# Binder replacements at a minibinder interface with FabZ

The binder covered a mixed surface on bacterial 3-hydroxyacyl-[acyl-carrier-protein] dehydratase FabZ: phenylalanine-rich strands, neighbouring helical segments, and loops bearing aromatic and charged side chains. All structures and binding outcomes described here came from computation, not experiment.

Target sequence: MILDILEIKKRLKHRFPFLLIDRVIELEEGVSCTALKNVSINEPFFQGHFPEKPIMPGVLIVEALAQTAGIAGYSLHANADKDLSFFAGFDNVKFKTPVVPGDQLILKSKFIAKKRNIWFMEGEAFVDDKLVARADFKLATVPAPE

Starting minibinder, 91 residues: MSRLEREIKIAKLLIKVAKEEGSDIKDDAEAFKEEALELLDFLIANAPEIKKIGASGLGHMMSLLLQVPGDPELDKKADEFLEKLEKLAKS

In silico complex, binder last:
């Protein structure tokens, strides 16, 4: 384990119910991060998705990949504590296999490039060494209003 | 202004900026839209719990959910959620 949840909370501003990653298990600062999420029956999103067949929403898998990417890029972002981030786009989004309670997501995200305030990232999510989702995505940063 | 009111204003700003930057979700747009609508329904139903979070991450999450540009159904649900949070912030 490279970062526990307390260390993750120092790098990411997300909190319950939006903070999705549990641990960082591999980290190369400014390059890549591998994180994990344990998917449990008590996740808030299973209340509505779906009562008879719990499946983790794919959009939340993409959010978890973005949080993993945020850890990887933290050291490259001089104003990380002051800026706001948002999704500026996606490409090549694939959802291959449903993620269900009892699964452990292994989230692998890497920093590709930065152009001005736009951060280009790639992410892949695995369960039992099988790819379940992937996305290329752009995160933008802007100064927080005072 | 309460912390929640500030996070709602930040969310609205980030949604606006995200739409100006654009998104290119070509082949996956309908599947992505359907999951985004389901998550927005969840957020609406659980708005009191969302109010408690102090909302770092709200604008980021909203920017994710609205990545089908110009989709009026997504926009309407996002507005419904934010309006519900605004009403809760005043109570």
């Amino acid at each position: 384990m490279i970062l526990d949840i307390l260390e993750i909370k120092k790098r990411l501003k997300h909190r319950f119910p939006f903070l999705l990653i549990d641990r960082v298990i591999e980290l190369e600062e400014g390059v890549s991060c591998t994180a994990l999420k344990n998917v449990s029956i008590n996740e808030p999103f299973f209340q509505g998705h779906f009562p008879e067949k719990p499946i983790m929403p794919g959009v939340l898998i993409v959010e978890a990949l973005a949080q993993t990417a945020g850890i990887a890029g933290y050291s490259l972002h001089a104003n990380a504590d002051k800026d706001l981030s948002f999704f500026a786009g996606f490409d090549n989004v694939k959802f291959k296999t449903p993620v269900v309670p009892g699964d452990q997501l292994i989230l692998k995200s890497k920093f590709i490039a930065k152009k001005r305030n736009i951060w280009f990232m790639e992410g892949e999510a695995f369960v039992d060494d099988k790819l379940v989702a992937r996305a290329d995505f752009k995160l933008a940063t802007v100064p927080a209003p005072e | 202004m309460s912390r929640l009111e500030r996070e709602i204003k930040i969310a609205k700003l980030l949604i606006k900026v995200a739409k100006e930057e654009g998104s290119d979700i070509k082949d996956d747009a309908e599947a992505f839209k359907e999951e985004a609508l389901e998550l927005l329904d969840f957020l609406i139903a659980n708005a009191p719990e969302i109010k408690k979070i102090g909302a770092s991450g709200l604008g980021h999450m909203m920017s994710l959910l609205l990545q089908v540009p110009g989709d009026p159904e997504l926009d309407k649900k996002a507005d419904e959620f934010l309006e519900k949070l605004e009403k809760l912030a005043k109570s």

Each variant was built on and compared with the template, meaning the best design up to that point. Target residues are identified as such; all others belong to the binder.

## Helix 1, helix 2 and the start of helix 3

Predicted binding of the Arg6→Leu + Ser56→Asp variant fell far below that of the starting template. Arg6 had hydrogen-bonded to the backbone of target Pro145, which a leucine side chain cannot do, and loop residue Ser56 had grazed target Lys13 to Arg15. The variant could not be placed reliably, leaving the cause unresolved.

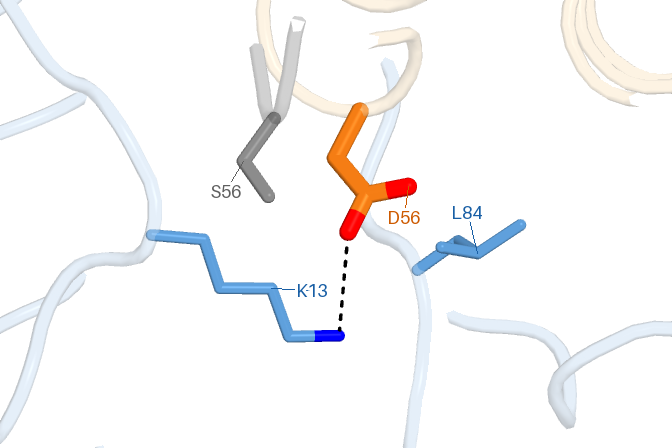
Ser56→Asp with target Lys13 and Leu84, showing the old side chain in gray, the new one in orange and target residues in blue. Dashes in these pictures mark polar contacts in a single prediction; the text follows the consensus of the predictions, so the two can differ.

The Phe32→His + His60→Tyr change seemed to hurt modelled binding greatly. Phe32 had rested against target Val59 and Phe90, while His60 had hydrogen-bonded to target Glu63 and Ser85. No dependable binding arrangement emerged; added polarity at the first site or bulk at the second could have been responsible.

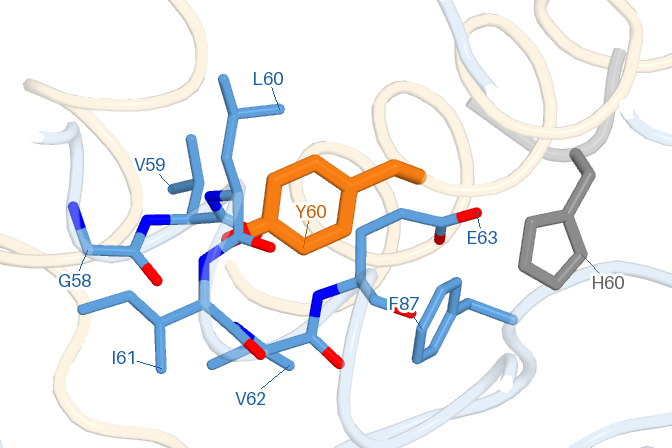
His60→Tyr, overlaid on the earlier design's pose, with target Val59, Glu63 and Phe87.

Leu14→Gly + Leu39→Met was computed to be strongly favorable, and both replacements entered the template. Gly14 gave up most of leucine's contact with target Phe86, but Ile10 and Leu13 now reached that ring, suggesting that helix 1 had settled closer. In helix 2, the flexible Met39 kept the contact with target Leu60. Neither replacement was tested alone.

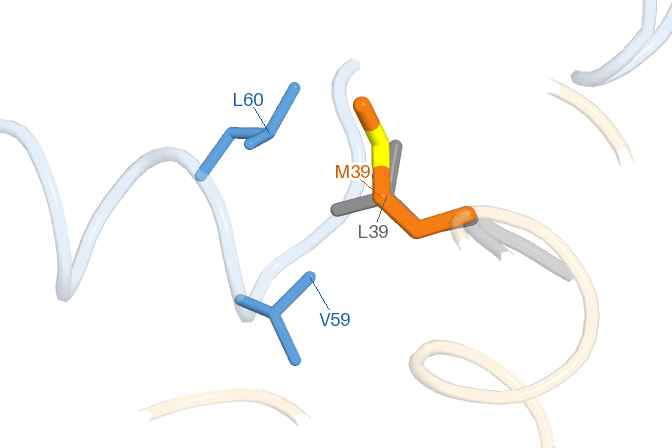
Leu39→Met with target Val59 and Leu60.

The Phe32→Asp variant's predicted binding underperformed the template by a wide margin. Whereas phenylalanine had packed against target Val59 and Phe90, aspartate only brushed the latter. A short, charged side chain was probably a poor cover for this hydrophobic patch.

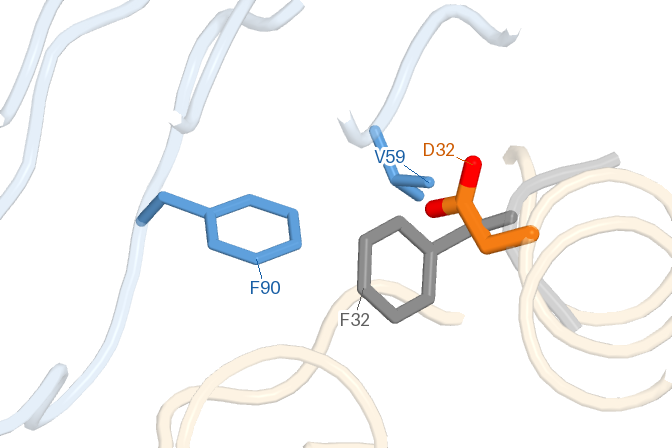
Phe32→Asp with target Val59 and Phe90.

The Lys9→Val + Gly22→Met change seemed to do little to computed binding and was not kept. Valine contacted target Pro145 as lysine had. In the loop after helix 1, Met22 exchanged faint contact with target Ala88 and Gly89 for an equally faint one with target Lys138.

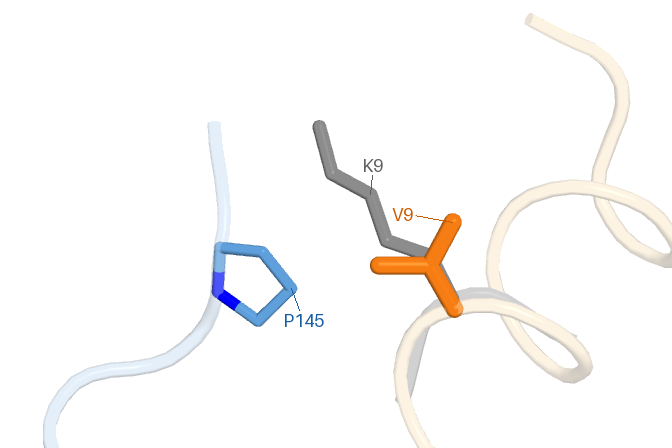
Lys9→Val with target Pro145.

## Helix 3 beside target His14 and Glu63

His60→Glu had no appreciable effect on predicted binding, and the template stood. Histidine had hydrogen-bonded to target His14 and Glu63 and lain against target Ser85 to Phe87. Glutamate retained the bond to target His14 and much of the packing, perhaps offsetting its proximity to the like charge of target Glu63.

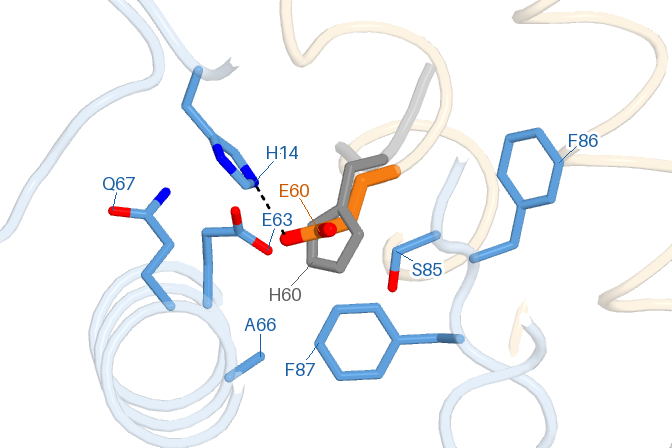
His60→Glu with target His14, Glu63, Ser85 and Phe87.

Modelled binding of the His60→Ser variant paralleled the template, which kept its histidine. Serine preserved the hydrogen bond to target Glu63 but none of the ring's packing. A small polar group apparently sufficed in this background.

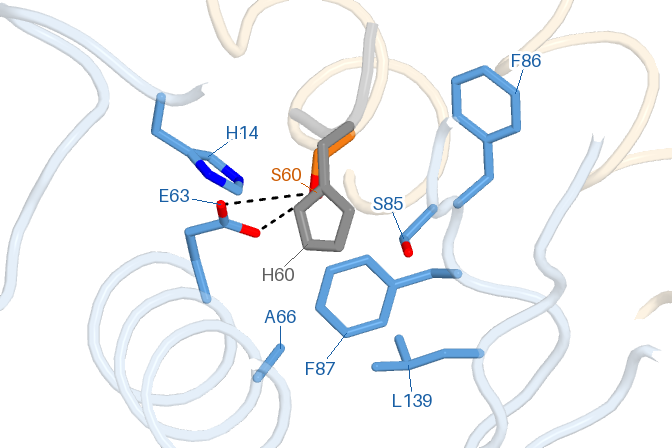
His60→Ser with target His14, Glu63 and Ser85 to Phe87.

## Helices 1 and 3 along the target strand

The Glu21→Ala change seemed to help predicted binding and was carried forward. Both side chains packed against target Ala88 from the end of helix 1. Val17 now reached that residue too, Ile25 shifted from target Phe90 to target Val93, and Asp28 gained a hydrogen bond to the backbone of target Phe95. Removing a long, charged group from a nonpolar spot may have let the following loop seat better.

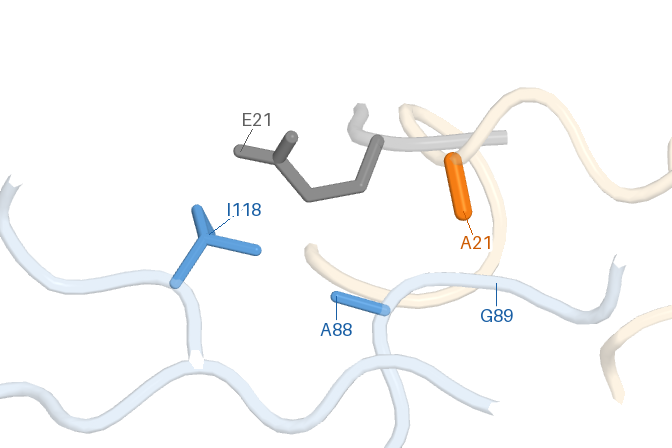
Glu21→Ala with target Ala88, Gly89 and Ile118.

His60→Ser + Pro69→Lys was predicted to be unfavorable. Ser60 again bonded only to target Glu63, and neither residue at loop position 69 made a persistent target contact. Ser23 and Asp28 lost their hydrogen bonds to the backbone of target Phe90 and Phe95. Losing the rigid proline may have mattered, although serine's neutrality had been shown only on the previous template.

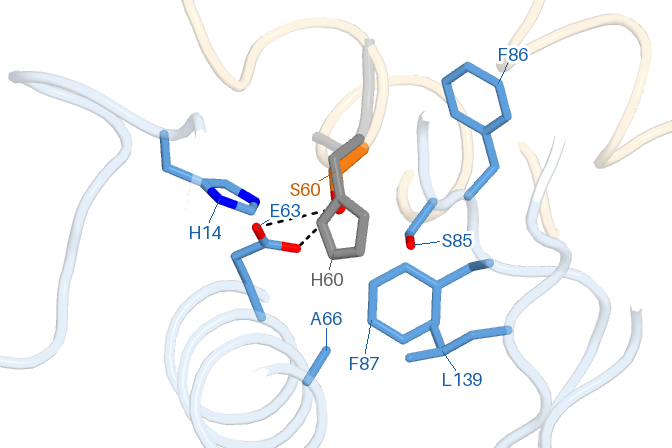
His60→Ser with target His14, Glu63 and Phe87.

The Ala18→Leu variant greatly underperformed the template in computed binding. Alanine had only skimmed target Phe87, and leucine added merely a glancing contact with target Ala88. Meanwhile Val17 left target Ala88, and Ser23 and Asp24 lost hydrogen bonds to the backbone of target Phe90. Extra bulk here probably displaced the adjoining loop.

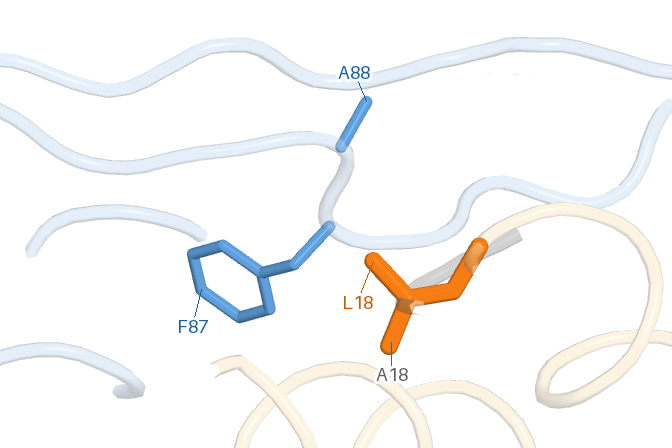
Ala18→Leu with target Phe87 and Ala88.

The Leu13→Ile + His60→Trp change appeared to weaken predicted binding sharply. Ile13 kept target Phe86 and added target Pro145. Trp60 reached target Ala66 and Leu139 and still hydrogen-bonded to target Glu63, but no longer to target His14. Asp28 and Phe32 both lost target Phe95, so accommodating the large indole may have shifted the binder, though its effect was not isolated.

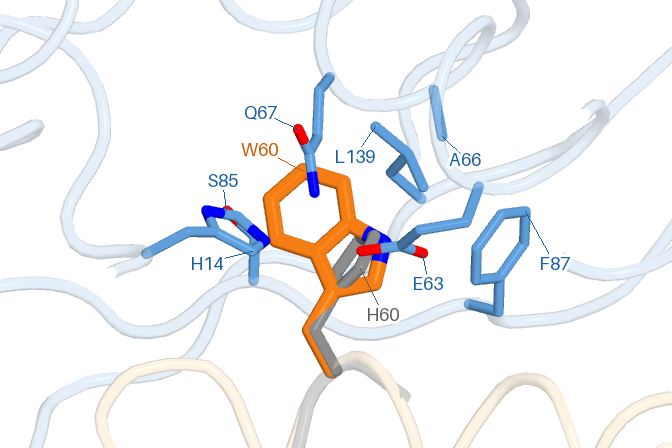
His60→Trp with target His14, Glu63, Ala66 and Leu139.

Arg6→Phe + Val17→Phe was strongly unfavorable in the models. Phe6 lay against target Pro145 without arginine's hydrogen bond, and Phe17 kept target Phe86 while trading target Ala88 for target Ala140 and Val142. Farther away, Ser56 lost target Arg15 and His60 its bond to target His14. The new aromatic contacts apparently did not repay these losses.

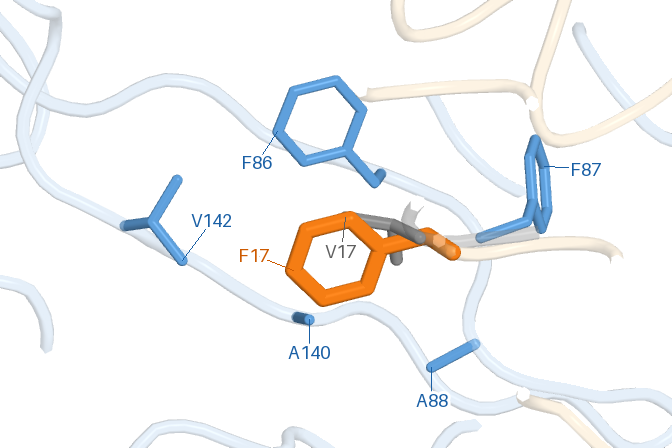
Val17→Phe with target Phe86, Ala88, Ala140 and Val142.

Expected binding of the His60→Ala + Met61→Ala variant lagged far behind the template. Ala60 made no side-chain hydrogen bonds and scarcely reached histidine's former partners. Ala61 retained target Phe18 but lost methionine's contacts with target Leu60 and Glu63. Together, the truncations probably left this part of the interface underfilled.

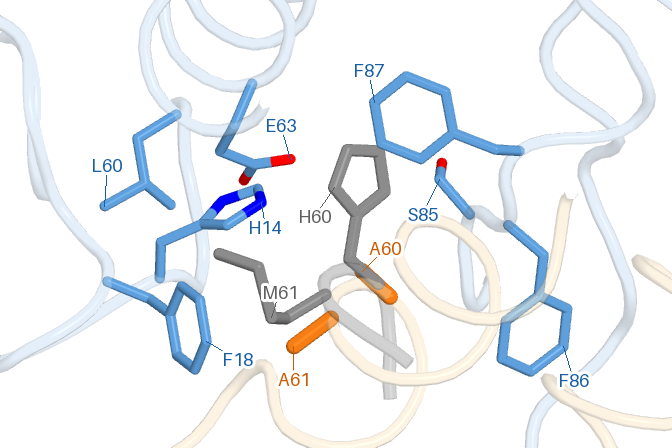
His60→Ala + Met61→Ala with target His14, Phe18, Leu60 and Glu63.

The Lys9→Arg + Ala18→Val change seemed to hurt computed binding severely. Arg9 did not hold lysine's contact with target Pro145, and Val18, like alanine, only grazed target Phe87. As with Leu18, Val17 lost target Ala88 and Asp24 its backbone bond to target Phe90. The resemblance suggested crowding at position 18, without excluding a cost from arginine.

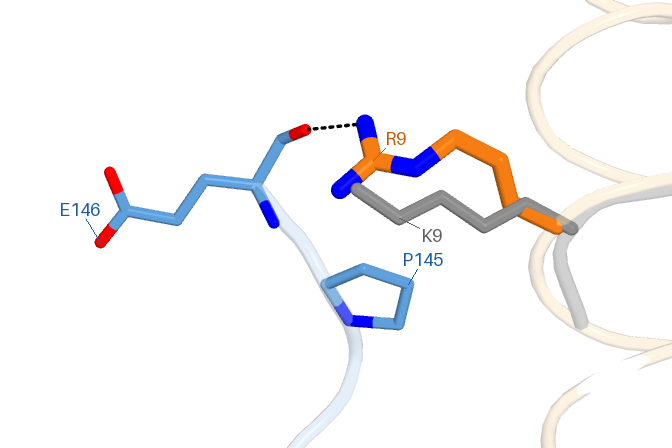
Lys9→Arg with target Pro145 and Glu146.

## The binder loops and their flanking helices

Ser23→Thr + Ser56→Asn was predicted to be highly unfavorable. Asn56 preserved serine's backbone pairing with target Arg15. Thr23, however, packed against target Gly89 instead of hydrogen-bonding to the backbone of target Phe90, and Asp24 and Asp28 also lost bonds to the target backbone. The added methyl group may have disturbed this loop, although both replacements were made together.

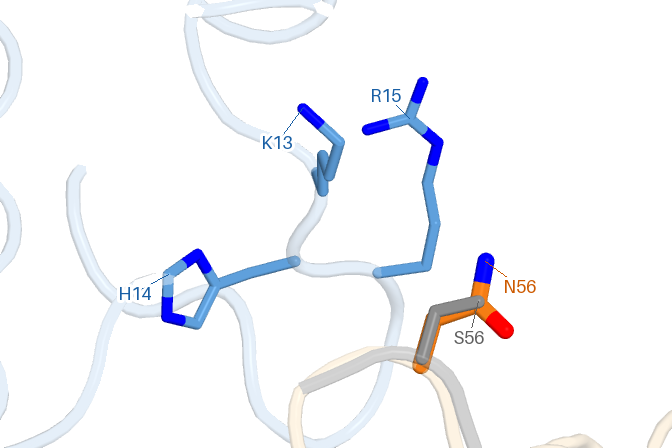
Ser56→Asn with target Lys13, His14 and Arg15.

The Val17→Ile + His60→Ser variant's modelled binding underperformed the template. Isoleucine kept valine's contacts with target Phe86 and Ala88, serine held only target Glu63, and Glu35 stopped packing against target Gly58. The contacts did not clearly explain why the pair did worse than serine alone had on an earlier template.

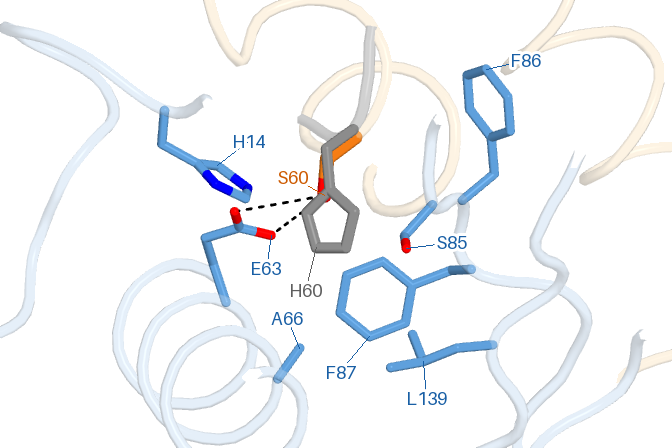
His60→Ser with target His14, Glu63 and Phe86.

The Phe32→Val + Ser56→Phe change appeared to cost a great deal of predicted binding. Val32 retained target Phe90 but lost target Val59 and Phe95, suggesting that this site needed size as well as hydrophobicity. Phe56 leaned on target Lys13 and gave up the backbone pairing with target Arg15. Either loss could have contributed.

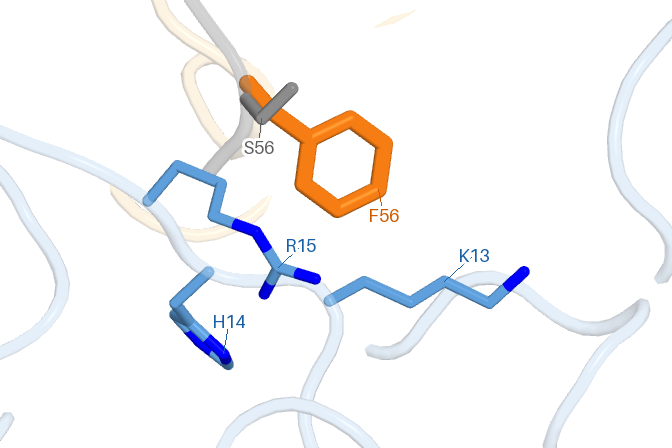
Ser56→Phe with target Lys13, His14 and Arg15.

Glu35→Ser + Ile53→Asn, both in helix 2, was computed to be favorable and became the template. Ser35 stayed against target Pro57 to Val59 and kept the hydrogen bond to the backbone of target Val59, while losing the bond to target Gly58 and contact with target Phe95. Asn53 kept target Phe16 but not target Pro17. Phe32 gained target Val93 and Ile50 gained target Phe18, so improved packing nearby may have outweighed the losses. The replacements' separate contributions remained unknown.

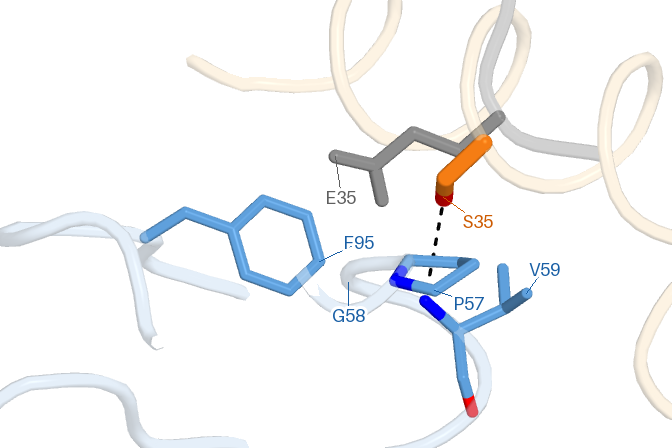
Glu35→Ser with target Pro57, Gly58, Val59 and Phe95.

## The whole interface

The best design combined Leu14→Gly + Glu21→Ala + Glu35→Ser + Leu39→Met + Ile53→Asn. Its predicted binding was far better than that of the start, and its interface was modelled with confidence.

Final sequence: MSRLEREIKIAKLGIKVAKEAGSDIKDDAEAFKESALEMLDFLIANAPEIKKNGASGLGHMMSLLLQVPGDPELDKKADEFLEKLEKLAKS

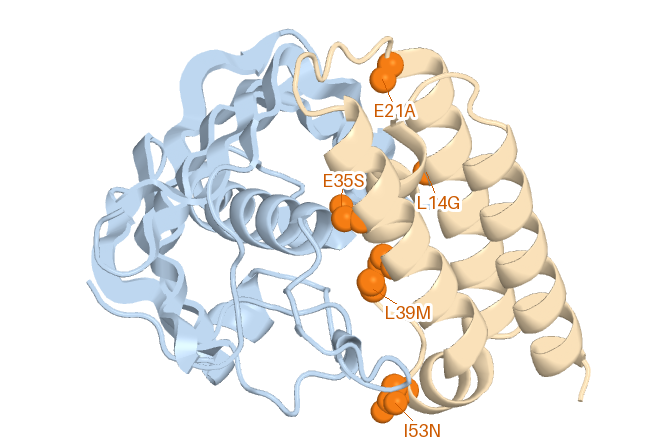
The final complex, with the target in pale blue, the binder in pale orange and side chains that differ from the start as orange spheres.

The predictions favored a hydrophobic center, with a large aromatic side chain at position 32 covering target Val59, Phe90, Val93 and Phe95. Met39, Met61 and Leu64 packed against the adjacent target helix. Along helix 1, they favored aliphatic Ile10, Leu13 and Val17 around target Phe86, with small residues at positions 18 and 21 and, on paired evidence only, 14.

They also favored hydrogen bonds to the target backbone, from Arg6, Ser35, Ser56, Ser63, Gln67 and the loop spanning Ser23 to Asp28. Position 60 suited a polar side chain of modest size, most consistently histidine.

The clearest things to avoid, by prediction, were aspartate at position 32 and added bulk at 18. Paired replacements also cautioned against tyrosine or tryptophan at 60, truncating 60 and 61 together, and changes that loosened the loop from target Phe90 to Phe95.